The target was a histidine kinase from Eubacteriales, possibly a single domain of it.

Target sequence: MREDKSMLETLEQWGCETEKTMERFLDDKEFYQECYDLFIGGEGLEHLKCELDEGRITDAFVNAHGMKGTASNLGLVPIANILSKIVEPLRAGKTDGVMEQYDQLCEIWKKYATLCKNN

Starting nanobody, numbered sequentially along the chain: QVQLVESGGGSVQAGGSLRLSCAASGQTSSIATMGWFRQAPGKEREGVAALYKKTGSTYYADSVKGRFTVSLDNAKNTVYLQMNSLKPEDTALYYCAAQLGVPFFLYSEDSVGYWGQGTQVTVSA

Computed backbone of the complex, before any changes:
């Protein structure tokens, strides 16, 4: 499938880890695409924003930490790096700088959404 | 926030069957993935089965494939694990797992957002 090769090449150009990631996925590109779509096309950003807006710091930390884990397992290094900058303040019960990182996360998410199968 | 409560654990002889249940409460409409991990004494917690709500797709660890079936009752927000042909090696504390808005993966518990308290499964030879 041409889209599978184009996707992985694009992700590599964006700084993502693709070789070890595909080993974890047993070179199953269709399954990887499904998981990618579930993550990028999911509601994680929306839930995180609601939690932050409502001042629910512990819930926001749990959500952001899980999102970072998912991003890392998909090899999405730039997304995981931004999420680290959200996770660490929230772990300490702080929100300093979190909304700026959230906005950056939203911008990068738009870019990554272009690789979803039904964008 | 989501709370997960497991039930259905117990003791059974090898070759037997058990069915675990995990009822979710709280922000359940946002759940993207539900599934099961397990931890035998002295071992790391490992993924067993996952179900992705959006697609209905199910995924299993190689060690349980063909013997275990994960399923979801959306109306009750309850995930089940049907365990057939049980072996002593299946003895473990079984944890329900969930993540909101995004998937989690069996090979990494770091992607899990919420855990249950665990239910013990003991399989005697």
């Amino acid at each position: 499938m041409r889209e599978d090769k184009s996707m992985l090449e694009t992700l590599e150009q964006w700084g993502c880890e693709t070789e070890k990631t595909m080993e974890r996925f047993l070179d199953d590109k269709e399954f990887y695409q499904e998981c990618y779509d579930l993550f990028i096309g999911g509601e994680g950003l929306e839930h995180l924003k609601c939690e932050l807006d409502e001042g629910r710091i512990t819930d926001a930390f749990v959500n952001a930490h899980g999102m970072k884990g998912t991003a890392s397992n998909l090899g999405l290094v730039p997304i995981a790096n931004i999420l680290s900058k959200i996770v660490e303040p929230l772990r300490a019960g702080k929100t300093d700088g979190v909304m700026e990182q959230y906005d950056q996360l939203c911008e990068i998410w738009k870019k990554y959404a272009t690789l979803c199968k039904n964008n | 926030q989501v709370q997960l409560v497991e039930s259905g654990g117990g003791s059974v002889q090898a070759g037997g069957s058990l069915r675990l249940s995990c009822a979710a409460s709280g922000q359940t409409s946002s759940i993207a993935t539900m599934g099961w991990f397990r931890q035998a004494p002295g071992k790391e917690r490992e993924g067993v089965a996952a179900l992705y709500k959006k697609t209905g797709s199910t995924y299993y660890a190689d060690s349980v494939k063909g013997r275990f079936t994960v399923s979801l009752d959306n109306a009750k927000n309850t995930v089940y694990l049907q365990m057939n042909s049980l072996k002593p090696e299946d003895t473990a504390l079984y944890y329900c797992a969930a993540q909101l808005g995004v998937p989690f993966f069996l090979y990494s518990e770091d992607s899990v957002g919420y855990w249950g308290q665990g239910t013990q499964v003991t399989v005697s030879a």

All structures and binding changes described here were computed, and none was measured.

## Candidate 1: Y107V/S111L

The Y107V/S111L variant was predicted to reduce binding sharply relative to the starting design, the first incumbent. In the binder's CDR3, Y107 had only grazed target R24 and N73, while S111 had rested against target G69 and T70. The variant could not be placed reliably, so its new contacts were unknown. Leucine may have been too bulky for a spot so close to the target's helix, but the valine could also have been responsible.

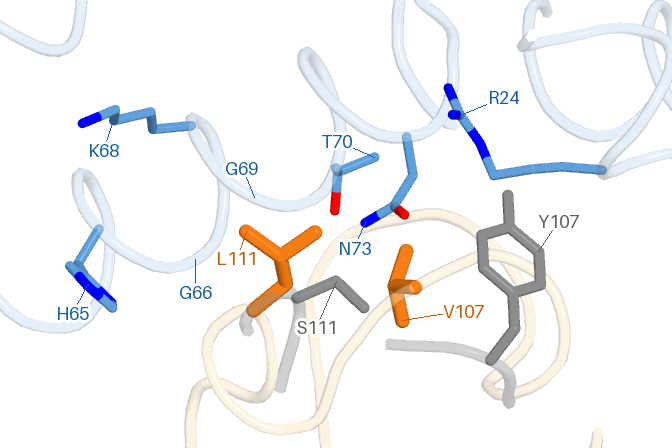
Y107V/S111L laid onto the earlier pose near target R24, G69, T70 and N73, with old side chains in gray, new ones in orange and target residues in blue. Dashes in these pictures mark polar contacts in a single prediction; the discussion ignores those that don't recur across predictions.

## Candidate 2: Q99M/G101A

In silico, Q99M/G101A lowered affinity for the target substantially. In CDR3, Q99 had lightly touched target N63, G66 and M67, and G101 had hydrogen-bonded, backbone to backbone, with target E43 and G44. No dependable pose emerged for the variant. Either mutation might have disturbed this stretch of the loop, and their effects could not be separated.

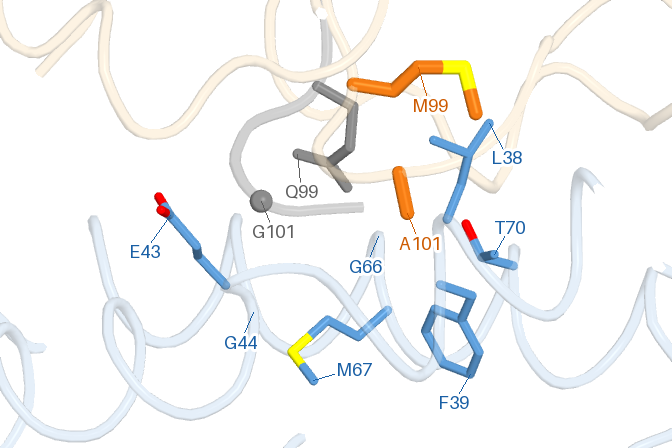
Q99M/G101A laid onto the earlier pose near target E43, G44, G66 and M67.

## Candidate 3: Y59F/P103N

The predicted effect of Y59F/P103N on binding was detrimental, and the variant's placement was uncertain. Y59, in CDR2, had lain against target F31 and hydrogen-bonded to target E34. P103, in CDR3, had nestled against target L38 and F39, with a backbone hydrogen bond to T70. Phenylalanine lacks tyrosine's hydroxyl, while asparagine replaces a rigid, nonpolar ring with a polar group. The latter seemed a poor match for a hydrophobic patch, though it was not tested alone.

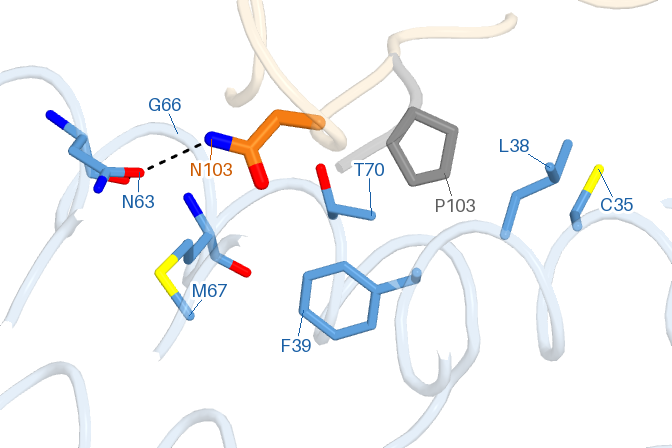
P103N near target L38, F39 and T70.

## Candidate 4: S30Y/S111Q

Given S30Y/S111Q, modelled binding dropped steeply. S30, in CDR1, had made a hydrogen bond to target H47, and binder S111 had sat against target G69 and T70. Both small serines became much larger residues, and the model found no convincing pose. Crowding at either site was a plausible cause.

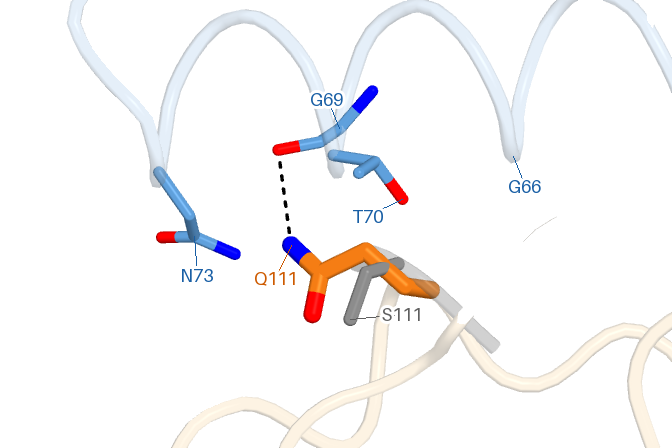
S111Q near target G66, G69, T70 and N73.

## Candidate 5: Y107L/S111L

When Y107L/S111L was introduced, predicted binding weakened greatly. As in candidate 1, an aliphatic side chain replaced the ring that had brushed target R24 and N73, and no reliable pose resulted. Every candidate so far that enlarged binder position 111 had fared badly, suggesting limited room over target G69 and T70. Each had also carried another mutation, however, so losing the ring at 107 might have mattered as well.

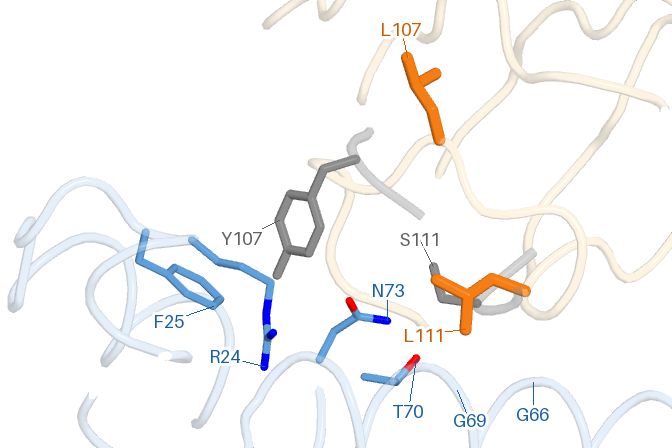
Y107L/S111L near target R24, F25, G69, T70 and N73.

## Candidate 6: Y52W

Y52W was a loss for predicted binding. The tyrosine, in CDR2, had leaned on target L38. Tryptophan can cover more hydrophobic surface, but its larger ring system also needs more space and may not have fitted here. Without a trustworthy pose for the variant, the contacts could not settle the matter.

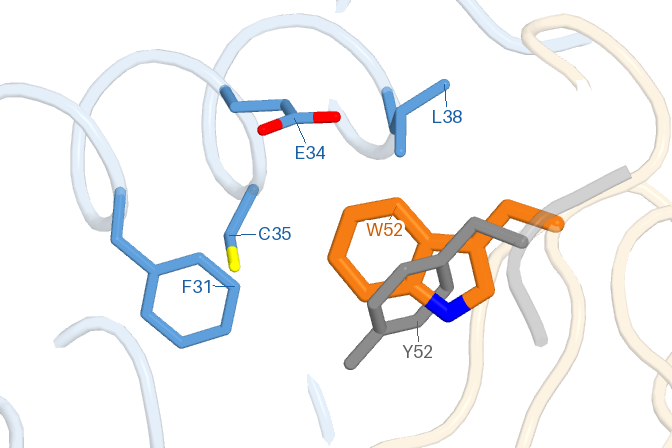
Y52W near target F31, E34, C35 and L38.

## Candidate 7: F105Q

The F105Q variant was computed to bind far less well than the incumbent. F105, in CDR3, had been lodged among target C35, T70, N73 and L74, and with glutamine the binder had no well-defined placement. A flexible polar amide was probably a poor substitute for a flat hydrophobic ring in this partly nonpolar pocket.

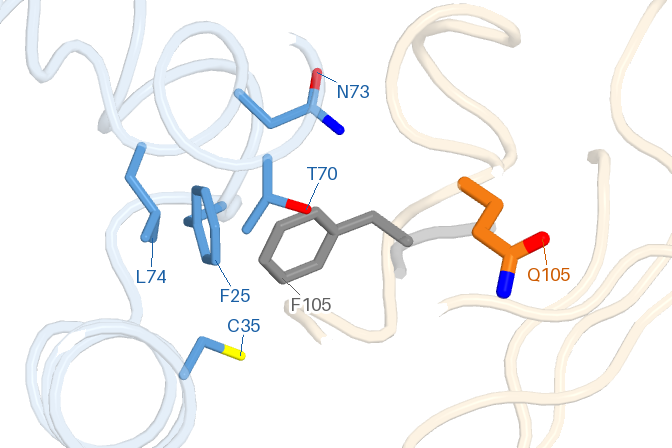
F105Q near target F25, C35, T70, N73 and L74.

## Candidate 8: G101Y

In silico, G101Y raised affinity markedly, and this candidate became the incumbent. Glycine had offered only backbone hydrogen bonds to target E43 and G44. Tyrosine gave those up and instead laid its side chain against target G44, H47 and N63, while neighboring binder V102 gained contact with target T70. A glycine in a target helix leaves an exposed patch that a flat ring can cover, which may explain why added bulk suited this site.

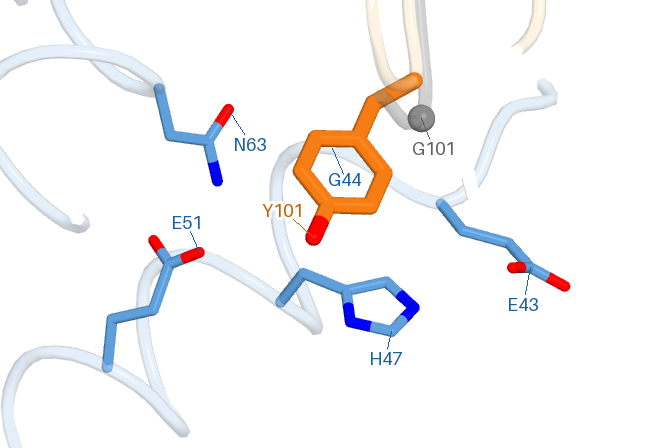
G101Y near target E43, G44, H47 and N63.

## Candidate 9: Y59L/S111A

The computed effect of Y59L/S111A on binding was favorable, and both mutations were carried forward. In the incumbent, binder S111 had only skimmed target N73, whereas alanine settled against target G66, G69 and T70. A methyl group plausibly suited this glycine-rich helix face, which invites a close approach.

Binder L59 lost the tyrosine's hydrogen bond to target E34 and touched F31 only lightly. Elsewhere, binder T55 gained contact with target L38, and binder V102 lost its contact with T70. The contacts pointed toward the alanine, but neither mutation was tested alone.

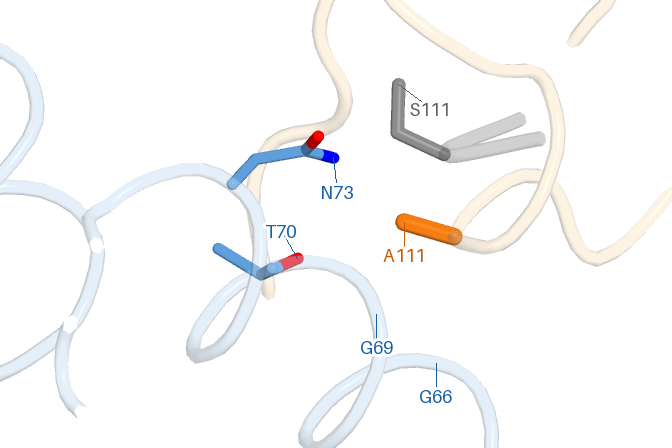
S111A near target G66, G69, T70 and N73.

## Candidate 10: Y101G

Given Y101G, predicted binding fell sharply. The restored glycine recovered a backbone hydrogen bond to target G44 but lacked the ring that had covered G44, H47 and N63. Binder T55 also lost its hydrogen bond and packing with target E34, and binder P103 its packing against target T70. The reversal supported the value of the tyrosine, which may also have steadied the rest of the interface.

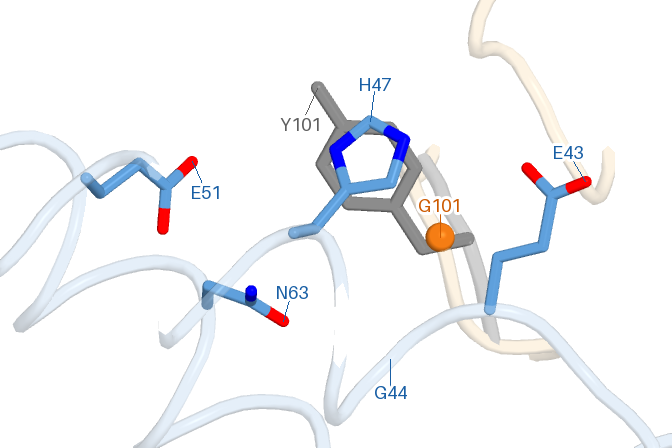
Y101G near target E43, G44, H47 and N63.

## Candidate 11: Y114L

With Y114L introduced, modelled binding weakened. Y114, at the end of CDR3, had made only slight contact with target V62, and leucine made no lasting contact with the target. The hydrogen bond from binder Q1 to target D59 also disappeared, as did the contact of binder A111 with target G66. The tyrosine may therefore have helped position its surroundings more than its own light touch implied.

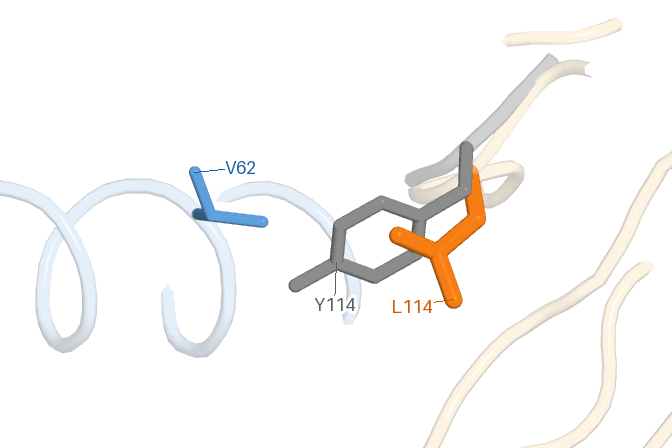
Y114L near target V62.

## Candidate 12: L100R/Y107F

L100R/Y107F was a predicted gain for binding, and the pair joined the incumbent. L100, in CDR3, had had no consistent target contact. Arginine formed a salt bridge with target E51, although it also came near the like charge of target R56.

Binder Y107 had lain against target R24, and phenylalanine extended this to F25 and N73. Dropping the hydroxyl may have let the ring settle closer to that aromatic neighbor. Binder A111 lost contact with target G66. Either mutation, or both, could have supplied the gain.

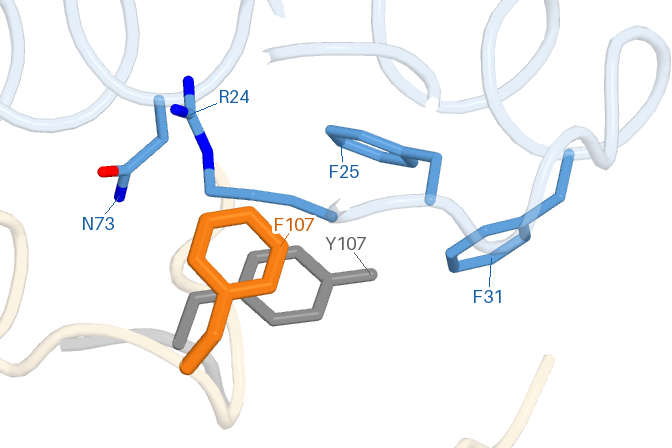
Y107F near target R24, F25 and N73.

## Candidate 13: T55P/F105M

The T55P/F105M variant reduced predicted binding. T55, in CDR2, had hydrogen-bonded to target E34 and rested on L38. Proline, which cannot donate a hydrogen bond, only brushed them, and binder K54 also came away from L38. At binder position 105, methionine kept the contacts with target F25, C35, N73 and L74 but lost T70. Both sites gave something up, so the cost could not be assigned to one.

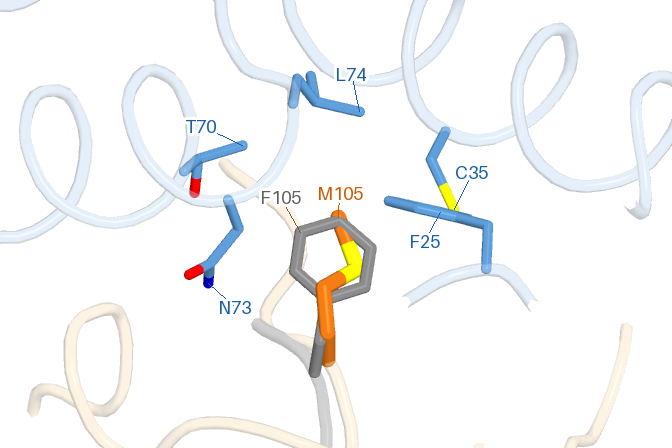
F105M near target F25, C35, T70, N73 and L74.

## Candidate 14: Y101E/F105M

In silico, Y101E/F105M lowered affinity severely. Binder Y101 had by now added a hydrogen bond to target H47. Glutamate retained that bond and the contacts with G44, H47 and N63, but brought a negative charge close to target E51. Binder M105 again missed target T70, and binder Y52 lost contact with target F31. The drop exceeded that of candidate 13, which shared F105M. This was consistent with charge repulsion at 101, though glutamate was never tested alone.

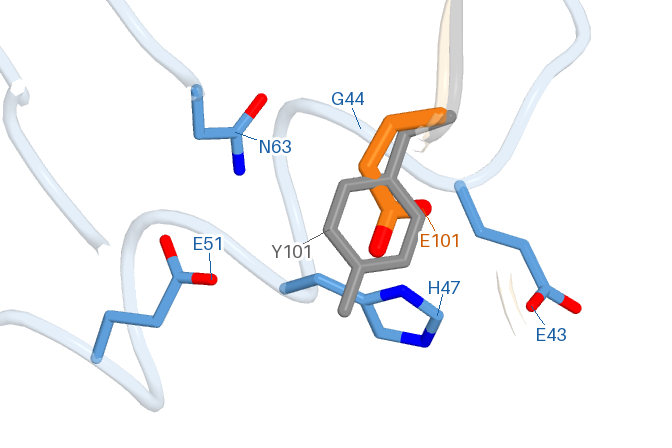
Y101E near target G44, H47, E51 and N63.

## Candidate 15: F105I

The predicted effect of F105I on binding was strongly detrimental. Isoleucine still reached target C35 and L74 but lost the phenylalanine's contacts with F25, T70 and N73. Binder A111 traded target T70 for G66, and binder D110 gained a backbone hydrogen bond to target H65, evidently without making up the loss. Taken with the glutamine and methionine variants, this suggested that the pocket needed the breadth of a ring as well as hydrophobicity.

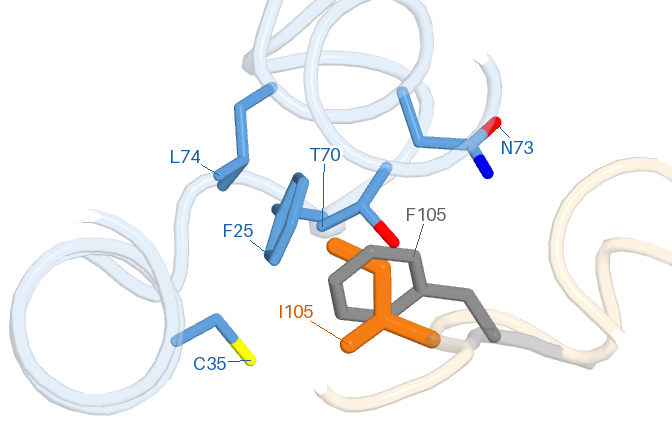
F105I near target F25, C35, T70, N73 and L74.

## Candidate 16: Y101R

Given Y101R, computed binding dropped. Arginine kept the tyrosine's contacts with target G44 and H47, including the hydrogen bond to H47, but no longer touched N63. Glutamate and arginine had both preserved that hydrogen bond in candidates that fared worse, which suggested that the rigid, uncharged ring provided something a flexible charged chain could not.

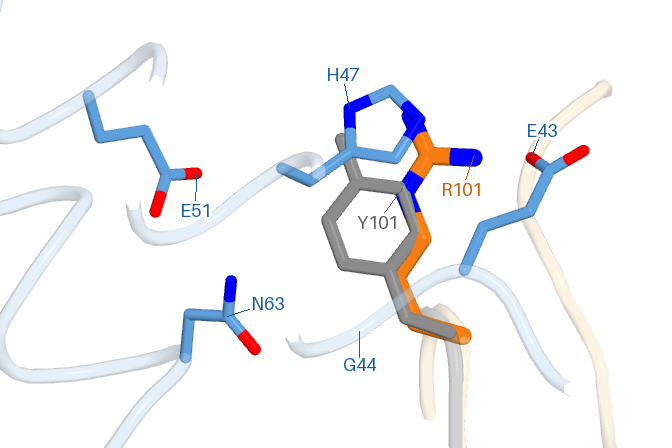
Y101R near target G44, H47, E51 and N63.

## Candidate 17: R100K

When R100K was introduced, predicted binding stayed about the same, and the incumbent was retained. Lysine made no persistent target contact, losing both the salt bridge to target E51 and the unfavorable approach to target R56. Those changes may have offset each other, or the salt bridge may simply have been worth little, as is common on exposed surfaces.

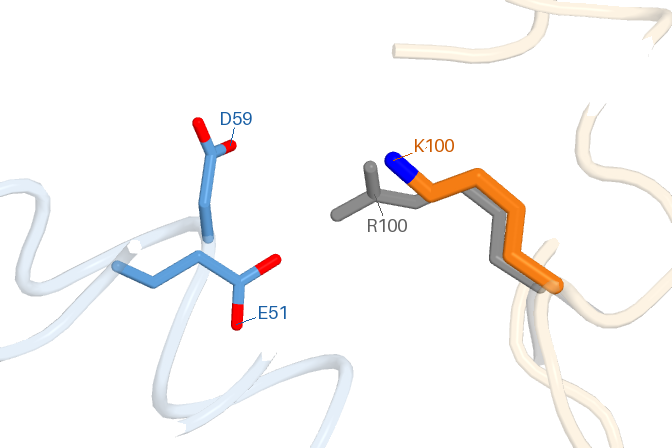
R100K near target E51 and D59.

## The final design and what the target wants

Candidate 12 was the best design overall, carrying Y59L/L100R/G101Y/Y107F/S111A. Its interface was modelled with confidence, and it was predicted to bind far better than the starting nanobody.

Final sequence: QVQLVESGGGSVQAGGSLRLSCAASGQTSSIATMGWFRQAPGKEREGVAALYKKTGSTLYADSVKGRFTVSLDNAKNTVYLQMNSLKPEDTALYYCAAQRYVPFFLFSEDAVGYWGQGTQVTVSA

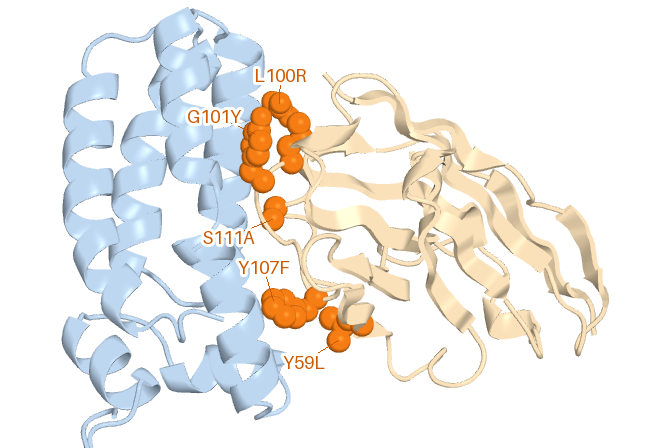
The whole final complex, with the target in pale blue, the binder in pale orange and the side chains that differ from the start as orange spheres.

The predictions favored a binder whose CDR3 laid aromatic and other nonpolar side chains across the target's helices. The firmest evidence was for tyrosine at binder position 101, over target G44, H47 and N63, and phenylalanine at 105, among target F25, C35, T70, N73 and L74. Between them, binder V102 and P103 covered the hydrophobic surface formed by target L38, F39 and M67. Paired mutations gave weaker support for phenylalanine at 107, beside target R24 and F25, and for a small residue such as alanine at 111, against target G69 and T70.

Around this core, the favored design kept binder Y114 by target V62 and binder Y52 against target F31 and L38, with binder T55 and S57 hydrogen-bonding to target E34. Binder position 59 accepted leucine, and position 100 took arginine or lysine about equally well, so the salt bridge to target E51 appeared dispensable.

The predictions argued against giving up the ring at 101, 105 or 114, and against tryptophan at 52. Less certainly, they disfavored bulk at 111, aliphatic residues at 107, asparagine at 103, proline at 55 and a negative charge near target E51.